The target was the RNA-binding protein KhpA from the Microgenomates group: MKEFLEYIVKKLTDNPDKVVIEESTVDNQLILTLKIDKNDMGKVIGKEGKIISALRNLVKVAGMKEGKQIRVELLEA

The starting binder was a nanobody (VHH): QVQLVESGGGLVQVGGSLRLSCVVSGSLSDSDALGWYRQAPGKRREMVADILDIDIIAYAGSVKGRFTISRDNAKKTSYLQMNNVKPEDTGVYYCRLLQGRAYWGQGTQVTVSS

Folding the sequences together gives this model.
Amino acid sequence: MKEFLEYIVKKLTDNPDKVVIEESTVDNQLILTLKIDKNDMGKVIGKEGKIISALRNLVKVAGMKEGKQIRVELLEA
Amino acid sequence: QVQLVESGGGLVQVGGSLRLSCVVSGSLSDSDALGWYRQAPGKRREMVADILDIDIIAYAGSVKGRFTISRDNAKKTSYLQMNNVKPEDTGVYYCRLLQGRAYWGQGTQVTVSS
Repeated sequence: MKEFLEYIVKKLTDNPDKVVIEESTVDNQLILTLKIDKNDMGKVIGKEGKIISALRNLVKVAGMKEGKQIRVELLEA
Repeated sequence: QVQLVESGGGLVQVGGSLRLSCVVSGSLSDSDALGWYRQAPGKRREMVADILDIDIIAYAGSVKGRFTISRDNAKKTSYLQMNNVKPEDTGVYYCRLLQGRAYWGQGTQVTVSS
């Protein structure tokens, strides 16, 4: 899922070389941390957060197949 | 009409800690974006930390690892825990809620001194 999410997020940004996605696990919760260039944050979040919410829902479906809870974290670089 | 009241600002020494609170009056949904922005003199207001939706949080790179955003939905309150503060953290901190439009609090001054 990380590679798919990275592909999509890079397509949304003007600075794809600065996109980094990291996985970590805390208390049976999978945290996907998206490091995004400051000027691209709005493109990834979308109007009223609709793009990032859609991406979160996609990764939550994949996480349900693995029995994991998913949290998304955005890190402005 | 929604109102946001910030508190907890003040003078703090470099390396110190401070906790900001923002109480929302009116309706608040768990999916409403509720976060913190700041403005230093002569600079644009910028994001510090934002809970954008259930299970989605954003941080400015300059505060990651030092600041933690949280919210208590029963109390309609957002918290910004500021640890290991630096001089560049000085500014007015604003609470912001998105409910069809942006609603802003009055701001609370944070001043980091050596």

The site combined a helical face of the target, including I45, I52, S53 and R56, with a strand running from I70 to E76 and a loop carrying E48 and G49. Residues are numbered sequentially along each chain, with no antibody scheme. All structures and binding outcomes here were computed by a structure prediction model, and none was measured experimentally.

The nanobody began by engaging mainly through CDR2. Its D55, I57 and Y59, with framework G61, formed backbone hydrogen bonds along target V72, L74 and E76, much as neighbouring strands pair in a sheet. Binder L52 and I56 lay against the helical face, while binder D53 and D55 made salt bridges to target R56 and K60, respectively. From the framework, E46 paired with target K38, and K64 with target E73.

## Variant 1: I56Y/I57K

I56Y/I57K ranked far worse than the starting design. Binder I56 had nestled among target I52, S53, R56 and V72, while I57 bonded to the target strand through its backbone. The variant could not be placed with confidence. Tyrosine may have been too large for that space, or lysine unwelcome near target R71.

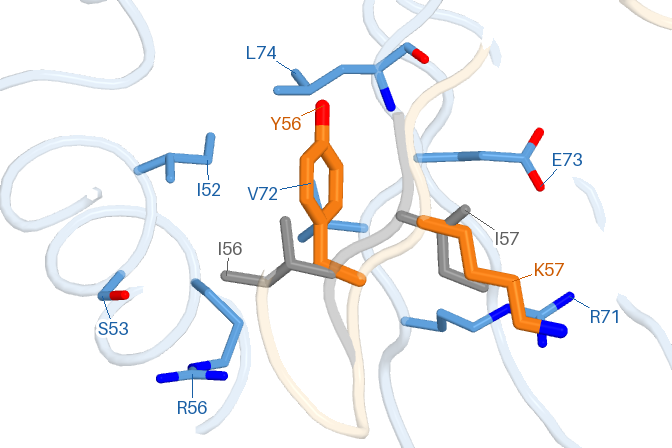
I56Y/I57K laid onto the earlier pose near target I52, R56 and V72, with old side chains gray, new ones orange and target residues blue. Throughout, dashed lines are the polar contacts of just the one model drawn; the discussion ignores those that don't recur across predictions.

## Variant 2: D53R/I56Q/A58L/Y59N

Computed binding fell sharply with D53R/I56Q/A58L/Y59N, and no reliable complex emerged. Binder D53 had hydrogen-bonded to target S53 and paired with target R56, so arginine would replace attraction with repulsion. The other changes altered side chains that had packed against the target, leaving several possible causes.

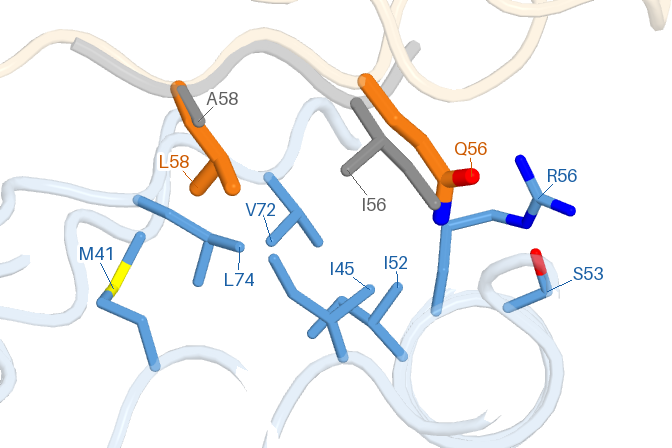
I56Q/A58L overlaid on the earlier pose, with target M41, I52, R56 and L74.

## Variant 3: D53N/Y59H

D53N/Y59H was predicted to diminish binding greatly. Asparagine keeps roughly the shape of binder D53 but lacks the charge for its salt bridge to target R56. Histidine offers a smaller ring than Y59, which had rested on target E73. With the new pose uncertain, either loss could have mattered.

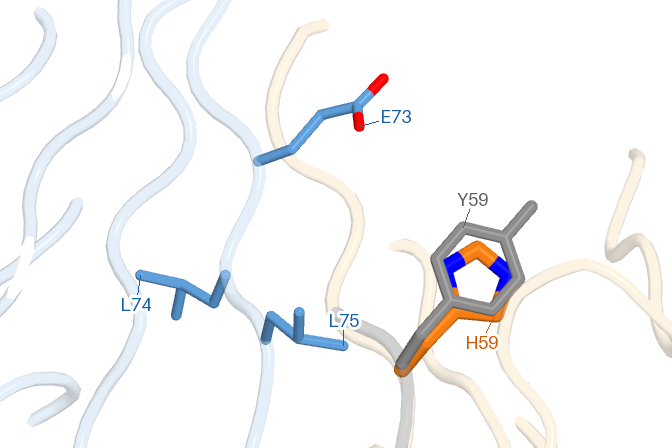
Y59H beside target E73, L74 and L75.

## Variant 4: I54T/Y59W

I54T/Y59W also ranked far below the start and gave no dependable pose. Binder I54 had bonded to target R56 through its backbone, and Y59 likewise to target L74 and E76. Both replacements could in principle keep those bonds, so the contacts did not explain the drop.

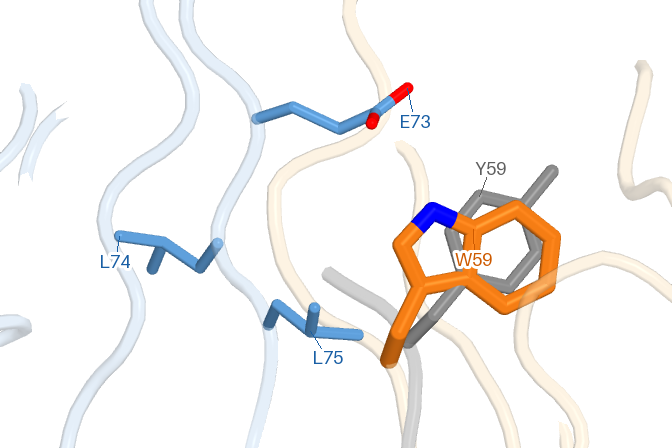
Y59W placed on the earlier pose next to target E73, L74 and L75.

## Variant 5: D53G/A58G/Y59F/G100S

With D53G/A58G/Y59F/G100S, the modelled interface deteriorated severely, and the binder's position became uncertain. The glycines removed both the carboxylate that had met target R56 and the methyl group that had touched target L74. They may also have made CDR2 more flexible. Binder G100, in CDR3, had only grazed target E48.

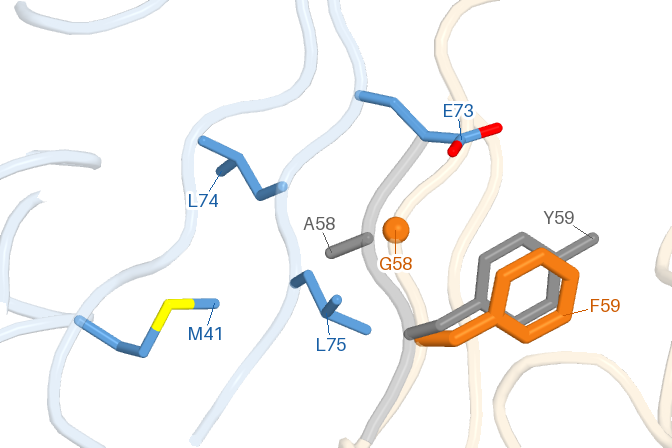
A58G/Y59F superimposed on the earlier pose, with target M41, E73 and L74.

## Variant 6: A58V/G100D

A58V/G100D was expected to hurt binding badly. Binder A58 had sat against target L74, between residues paired with the strand, where a branched side chain might not fit. Aspartate at binder position 100 could also have been repelled by target E48. There was no trustworthy pose in which to check either idea.

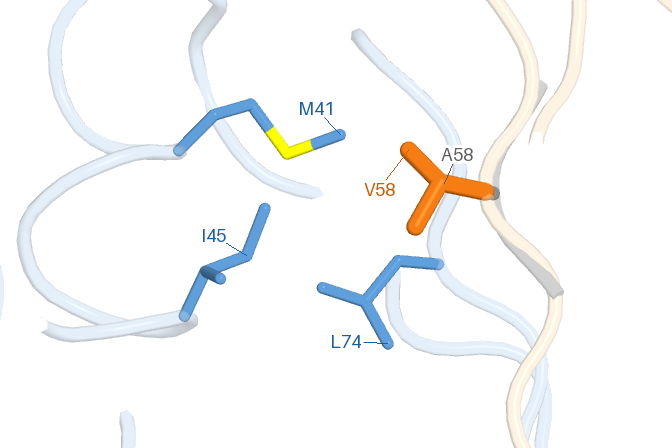
A58V near target M41, I45 and L74.

## Variant 7: D53G/D55E

Computed binding went far down with D53G/D55E, and the docking was unresolved. Glycine could not reproduce the side-chain bonds of binder D53 to target S53 and R56. Glutamate kept the charge that D55 had offered target K60, though on a longer side chain.

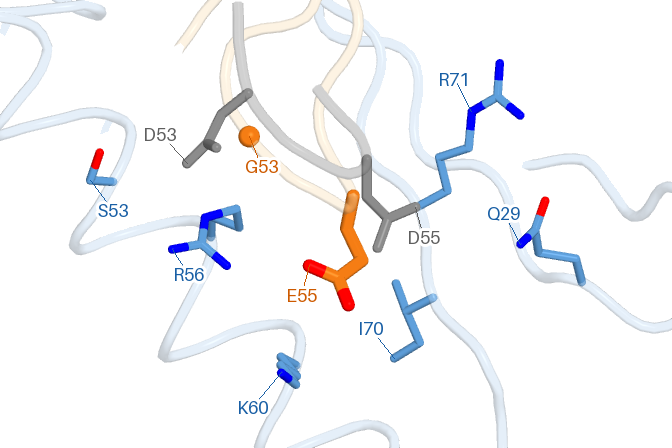
D53G/D55E with target S53, R56 and K60.

## Variant 8: L52W/D53Y

L52W/D53Y ranked much worse than the start. Binder L52 had leaned on target I45, and its neighbour D53 had held target S53 and R56. Adjacent aromatic rings plausibly crowded the helical face while giving up the salt bridge, although the model settled on no clear arrangement.

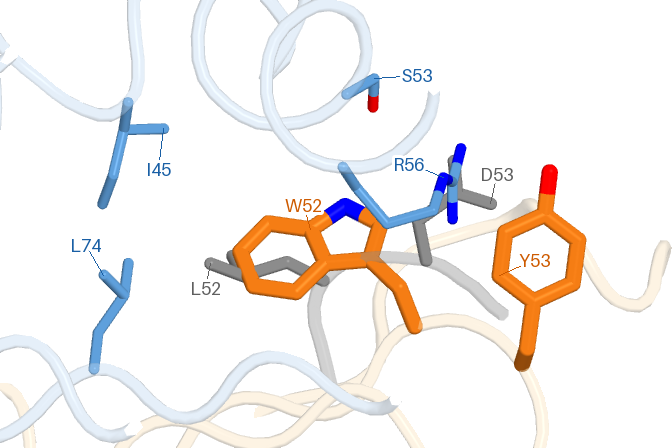
L52W/D53Y laid onto the earlier pose beside target I45, S53 and R56.

## Variant 9: D53S/D55T

D53S/D55T brought a large fall in predicted binding and left no convincing pose. These neutral side chains can form hydrogen bonds, but cannot replace the salt bridges to target R56 and K60. Polarity alone may have been insufficient at this basic patch. The starting design remained the best design so far.

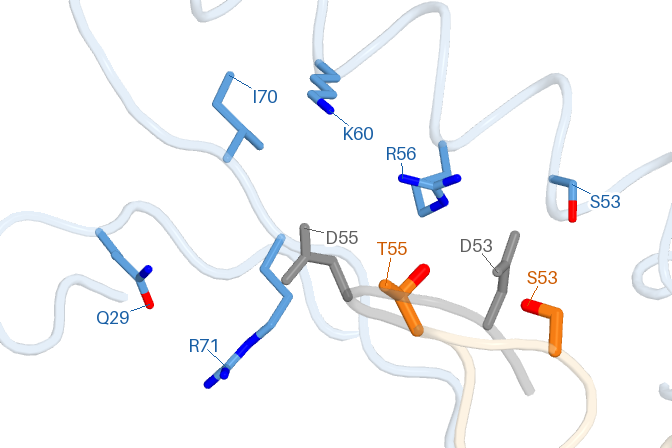
D53S/D55T near target S53, R56 and K60.

## Variant 10: L52F/L98E

L52F/L98E ranked worse than the start. Binder F52 kept the contact with target I45 and also reached target G49. In CDR3, L98 had made no consistent contact, whereas E98 lay against target E48, bringing like charges together. Binder D55 gained a salt bridge to target R56, but the hydrogen bonds from binder D53 to target S53 and from binder I54 to target R56 disappeared. Repulsion and a disturbed CDR2 may both have contributed.

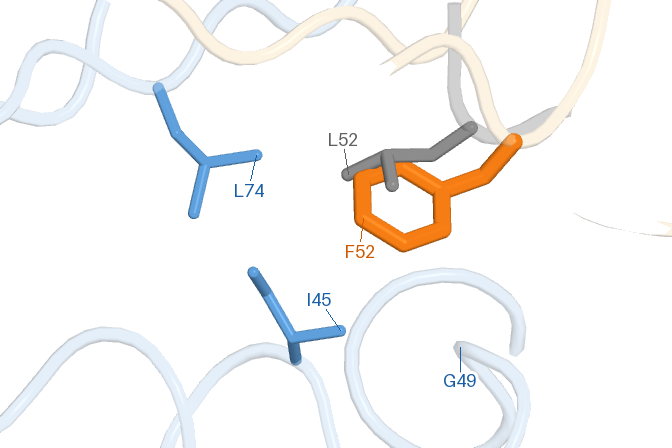
L52F with target I45, G49 and L74.

## Variant 11: D55K/I56V/I57W/A58M

D55K/I56V/I57W/A58M was predicted to weaken binding severely, and the complex could not be modelled reliably. Lysine reversed the charge that had paired with target K60. Tryptophan and methionine added bulk where the binder had run along target V72 and L74, while valine trimmed position 56. Their individual effects could not be separated.

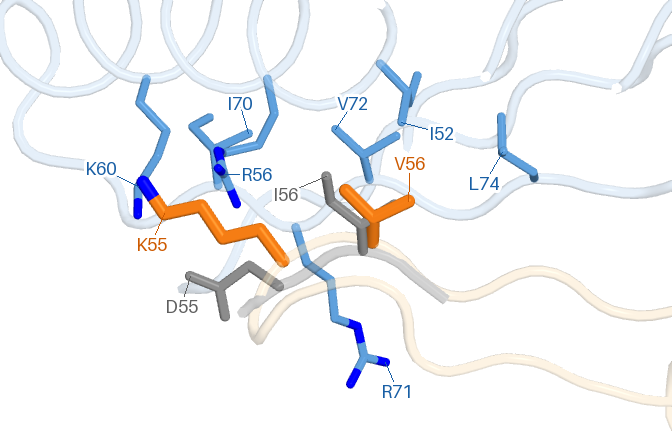
D55K/I56V overlaid on the earlier pose, with target I52, R56, K60 and V72.

## Variant 12: L52F/I56V/L98Y/G100E

The modelled interface deteriorated greatly with L52F/I56V/L98Y/G100E. The CDR2 changes reshaped side chains that had met target I45 and I52, and E100 added an acid where the binder had brushed target E48. Poorer fit or repulsion was plausible, but the pose was too uncertain to tell.

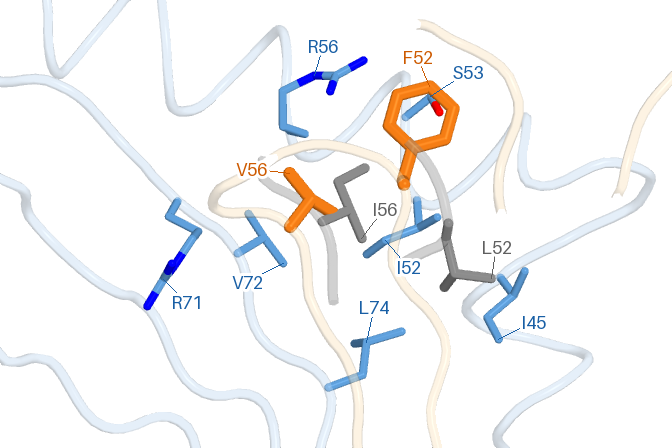
L52F/I56V placed on the earlier pose near target I45, I52 and R56.

## Variant 13: I57F/Y59F

I57F/Y59F ranked better and became the best design so far. Binder F57 preserved the backbone bonds to target V72 and L74 and added packing against target R71, whose long side chain and flat charged end can suit an aromatic ring. Binder F59 kept its backbone bonds but no longer rested on target E73. The backbone of binder G100 also gained a hydrogen bond to target E48. The new packing may have helped, though neither change was tested alone.

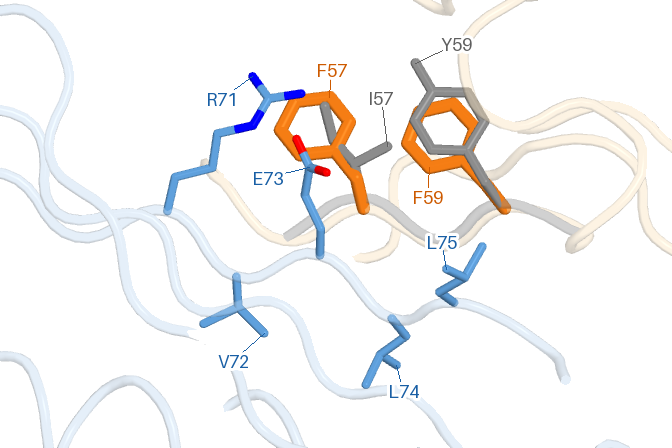
I57F/Y59F along target R71 to L75.

## Variant 14: L52R/I56M

Adding L52R/I56M to that design sent computed binding far down, with no credible pose. Arginine put a charge where binder L52 had met the hydrophobic target I45. Methionine replaced a compact, branched side chain with a longer, flexible one that may have fitted poorly between target I52 and V72.

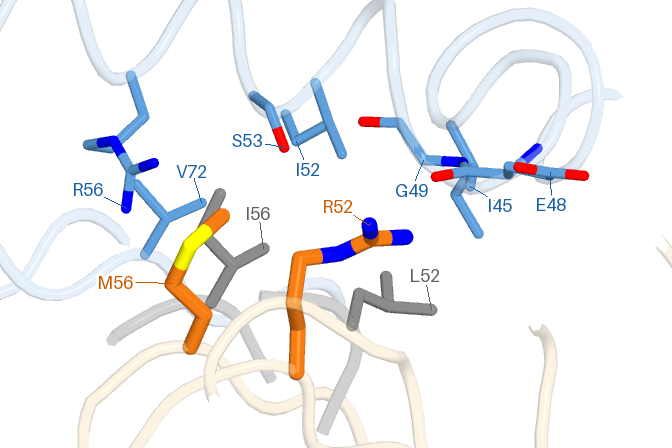
L52R/I56M superimposed on the earlier pose, with target I45, I52, R56 and V72.

## Variant 15: L52F/D55N/F57L/F59Y

L52F/D55N/F57L/F59Y ranked far below the best design so far. The strand pairing survived, binder L57 still touched target R71, and F52 reached target I52 as well as I45. Binder M47 and D53 also gained packing. However, binder D53 lost its hydrogen bond to target S53, I54 its bond to target R56, and I56 its contact with target S53. The same hydrogen bonds had vanished in variant 10, which shared L52F, suggesting that the ring unsettled this part of CDR2.

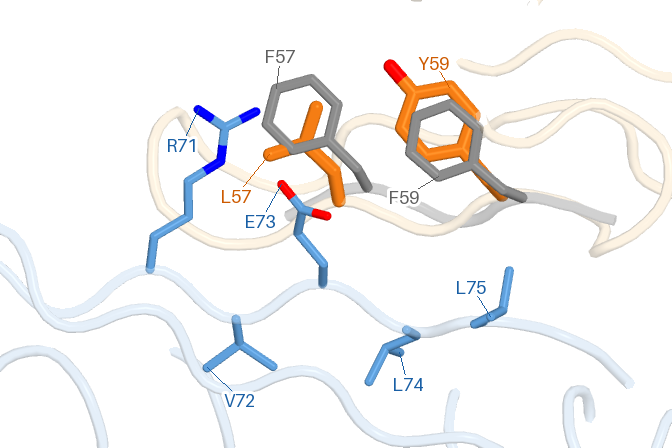
F57L/F59Y beside target R71, E73 and L74.

## Variant 16: I56L/F57N

I56L/F57N was predicted to boost binding and was carried forward, with F59 retained. Binder L56 touched the same target residues as isoleucine had: I52, S53, R56 and V72. Binder N57 kept the backbone bond to target L74 but lost the packing on target R71, and neither it nor D55 still bonded to target V72. Leucine may have fitted more comfortably, but the contacts did not account for the gain.

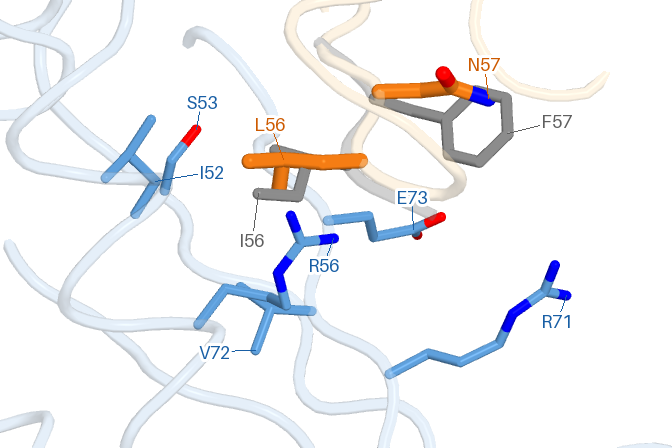
I56L/F57N with target I52, R56, R71 and V72.

## Variant 17: L56V/N57F/L98R/G100K

Computed binding went up with L56V/N57F/L98R/G100K, making it the best design so far. Binder F57 again lay on target R71, and both it and D55 regained backbone bonds to target V72. Where L98 had scarcely reached target E48, R98 packed against it and hydrogen-bonded to its backbone.

Some contacts were lost. Binder V56 touched only target I52 and R56, A58 left target L74, and K100 lacked the bond that G100 had made to target E48. The restored strand pairing and the new arginine contact plausibly outweighed these losses.

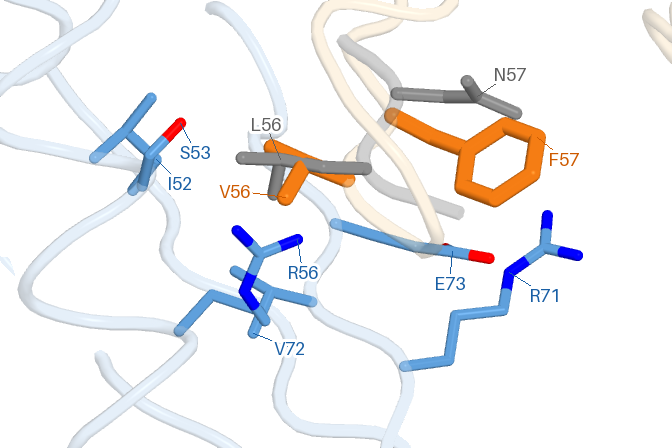
L56V/N57F near target I52, R56, R71 and V72.

## Variant 18: F57I/R98E

F57I/R98E was expected to hurt binding greatly. Binder I57 retained the contact with target R71 and the backbone bonds, whereas E98 lost arginine's hold on target E48. This pointed toward the charge reversal beside an acidic residue, consistent with variant 10, although removing the aromatic ring may have contributed.

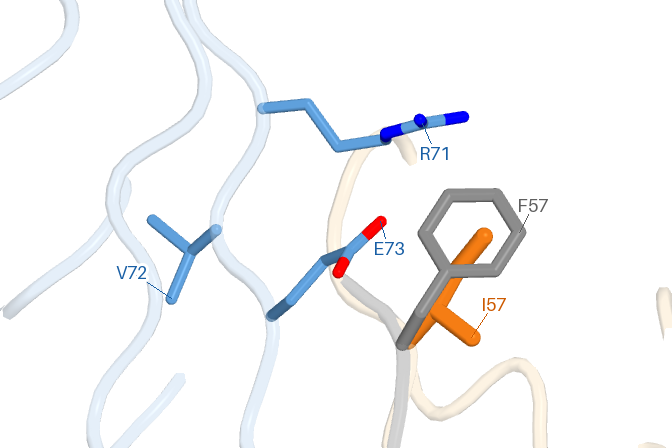
F57I beside target R71, V72 and E73.

## Variant 19: D53N/V56P

D53N/V56P ranked far worse, and the binder could not be docked with confidence. Asparagine again removed the charge facing target R56. Proline replaced a valine that had rested on target I52 and R56, and its constrained backbone may have distorted the segment that paired with the target strand.

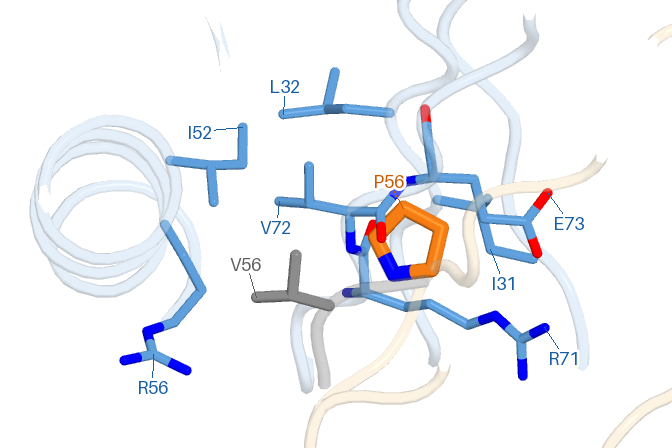
V56P laid onto the earlier pose, with target I52, R56 and V72.

## The final design and what the target favored

Variant 17 was the best overall, ranking far above the start with a confidently predicted interface. It carried I56V/I57F/Y59F/L98R/G100K.

Final sequence: QVQLVESGGGLVQVGGSLRLSCVVSGSLSDSDALGWYRQAPGKRREMVADILDIDVFAFAGSVKGRFTISRDNAKKTSYLQMNNVKPEDTGVYYCRLRQKRAYWGQGTQVTVSS

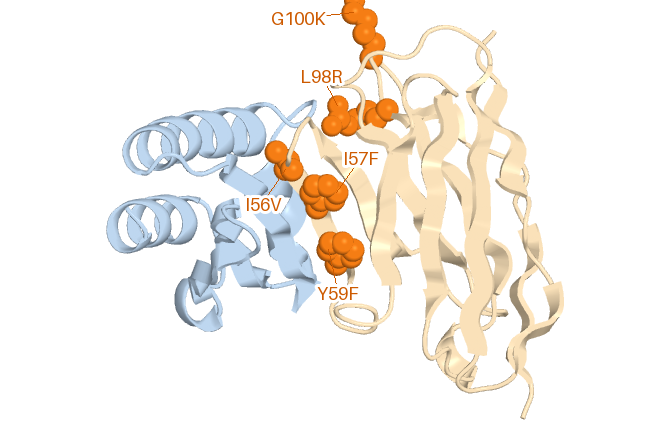
The final complex, with the target pale blue, the binder pale orange and side chains that differ from the start as orange spheres.

The predictions favored a binder whose backbone at positions 55, 57, 59 and 61 paired with the target strand, supported by salt bridges from framework E46 and K64. Every variant combined changes, so side-chain preferences remain inferences. Phenylalanine suited binder position 57, beside target R71, although asparagine was also accepted. Position 59 did not need tyrosine's hydroxyl.

On the helical face, the predictions favored leucine at binder position 52, aspartate at 53 to meet target S53 and R56, and a branched aliphatic side chain at 56. Isoleucine, leucine and valine each served there, though valine also appeared in poorly ranked combinations. In CDR3, arginine at 98 complemented target E48, while K100 made no lasting contact.

The predictions argued most consistently against replacing binder D53, since every variant that did so lost a reliable pose. They also cautioned against aromatic or charged residues at binder position 52, replacing D55 or A58, polar, aromatic or proline residues at 56, and acids at 98 or 100 near target E48.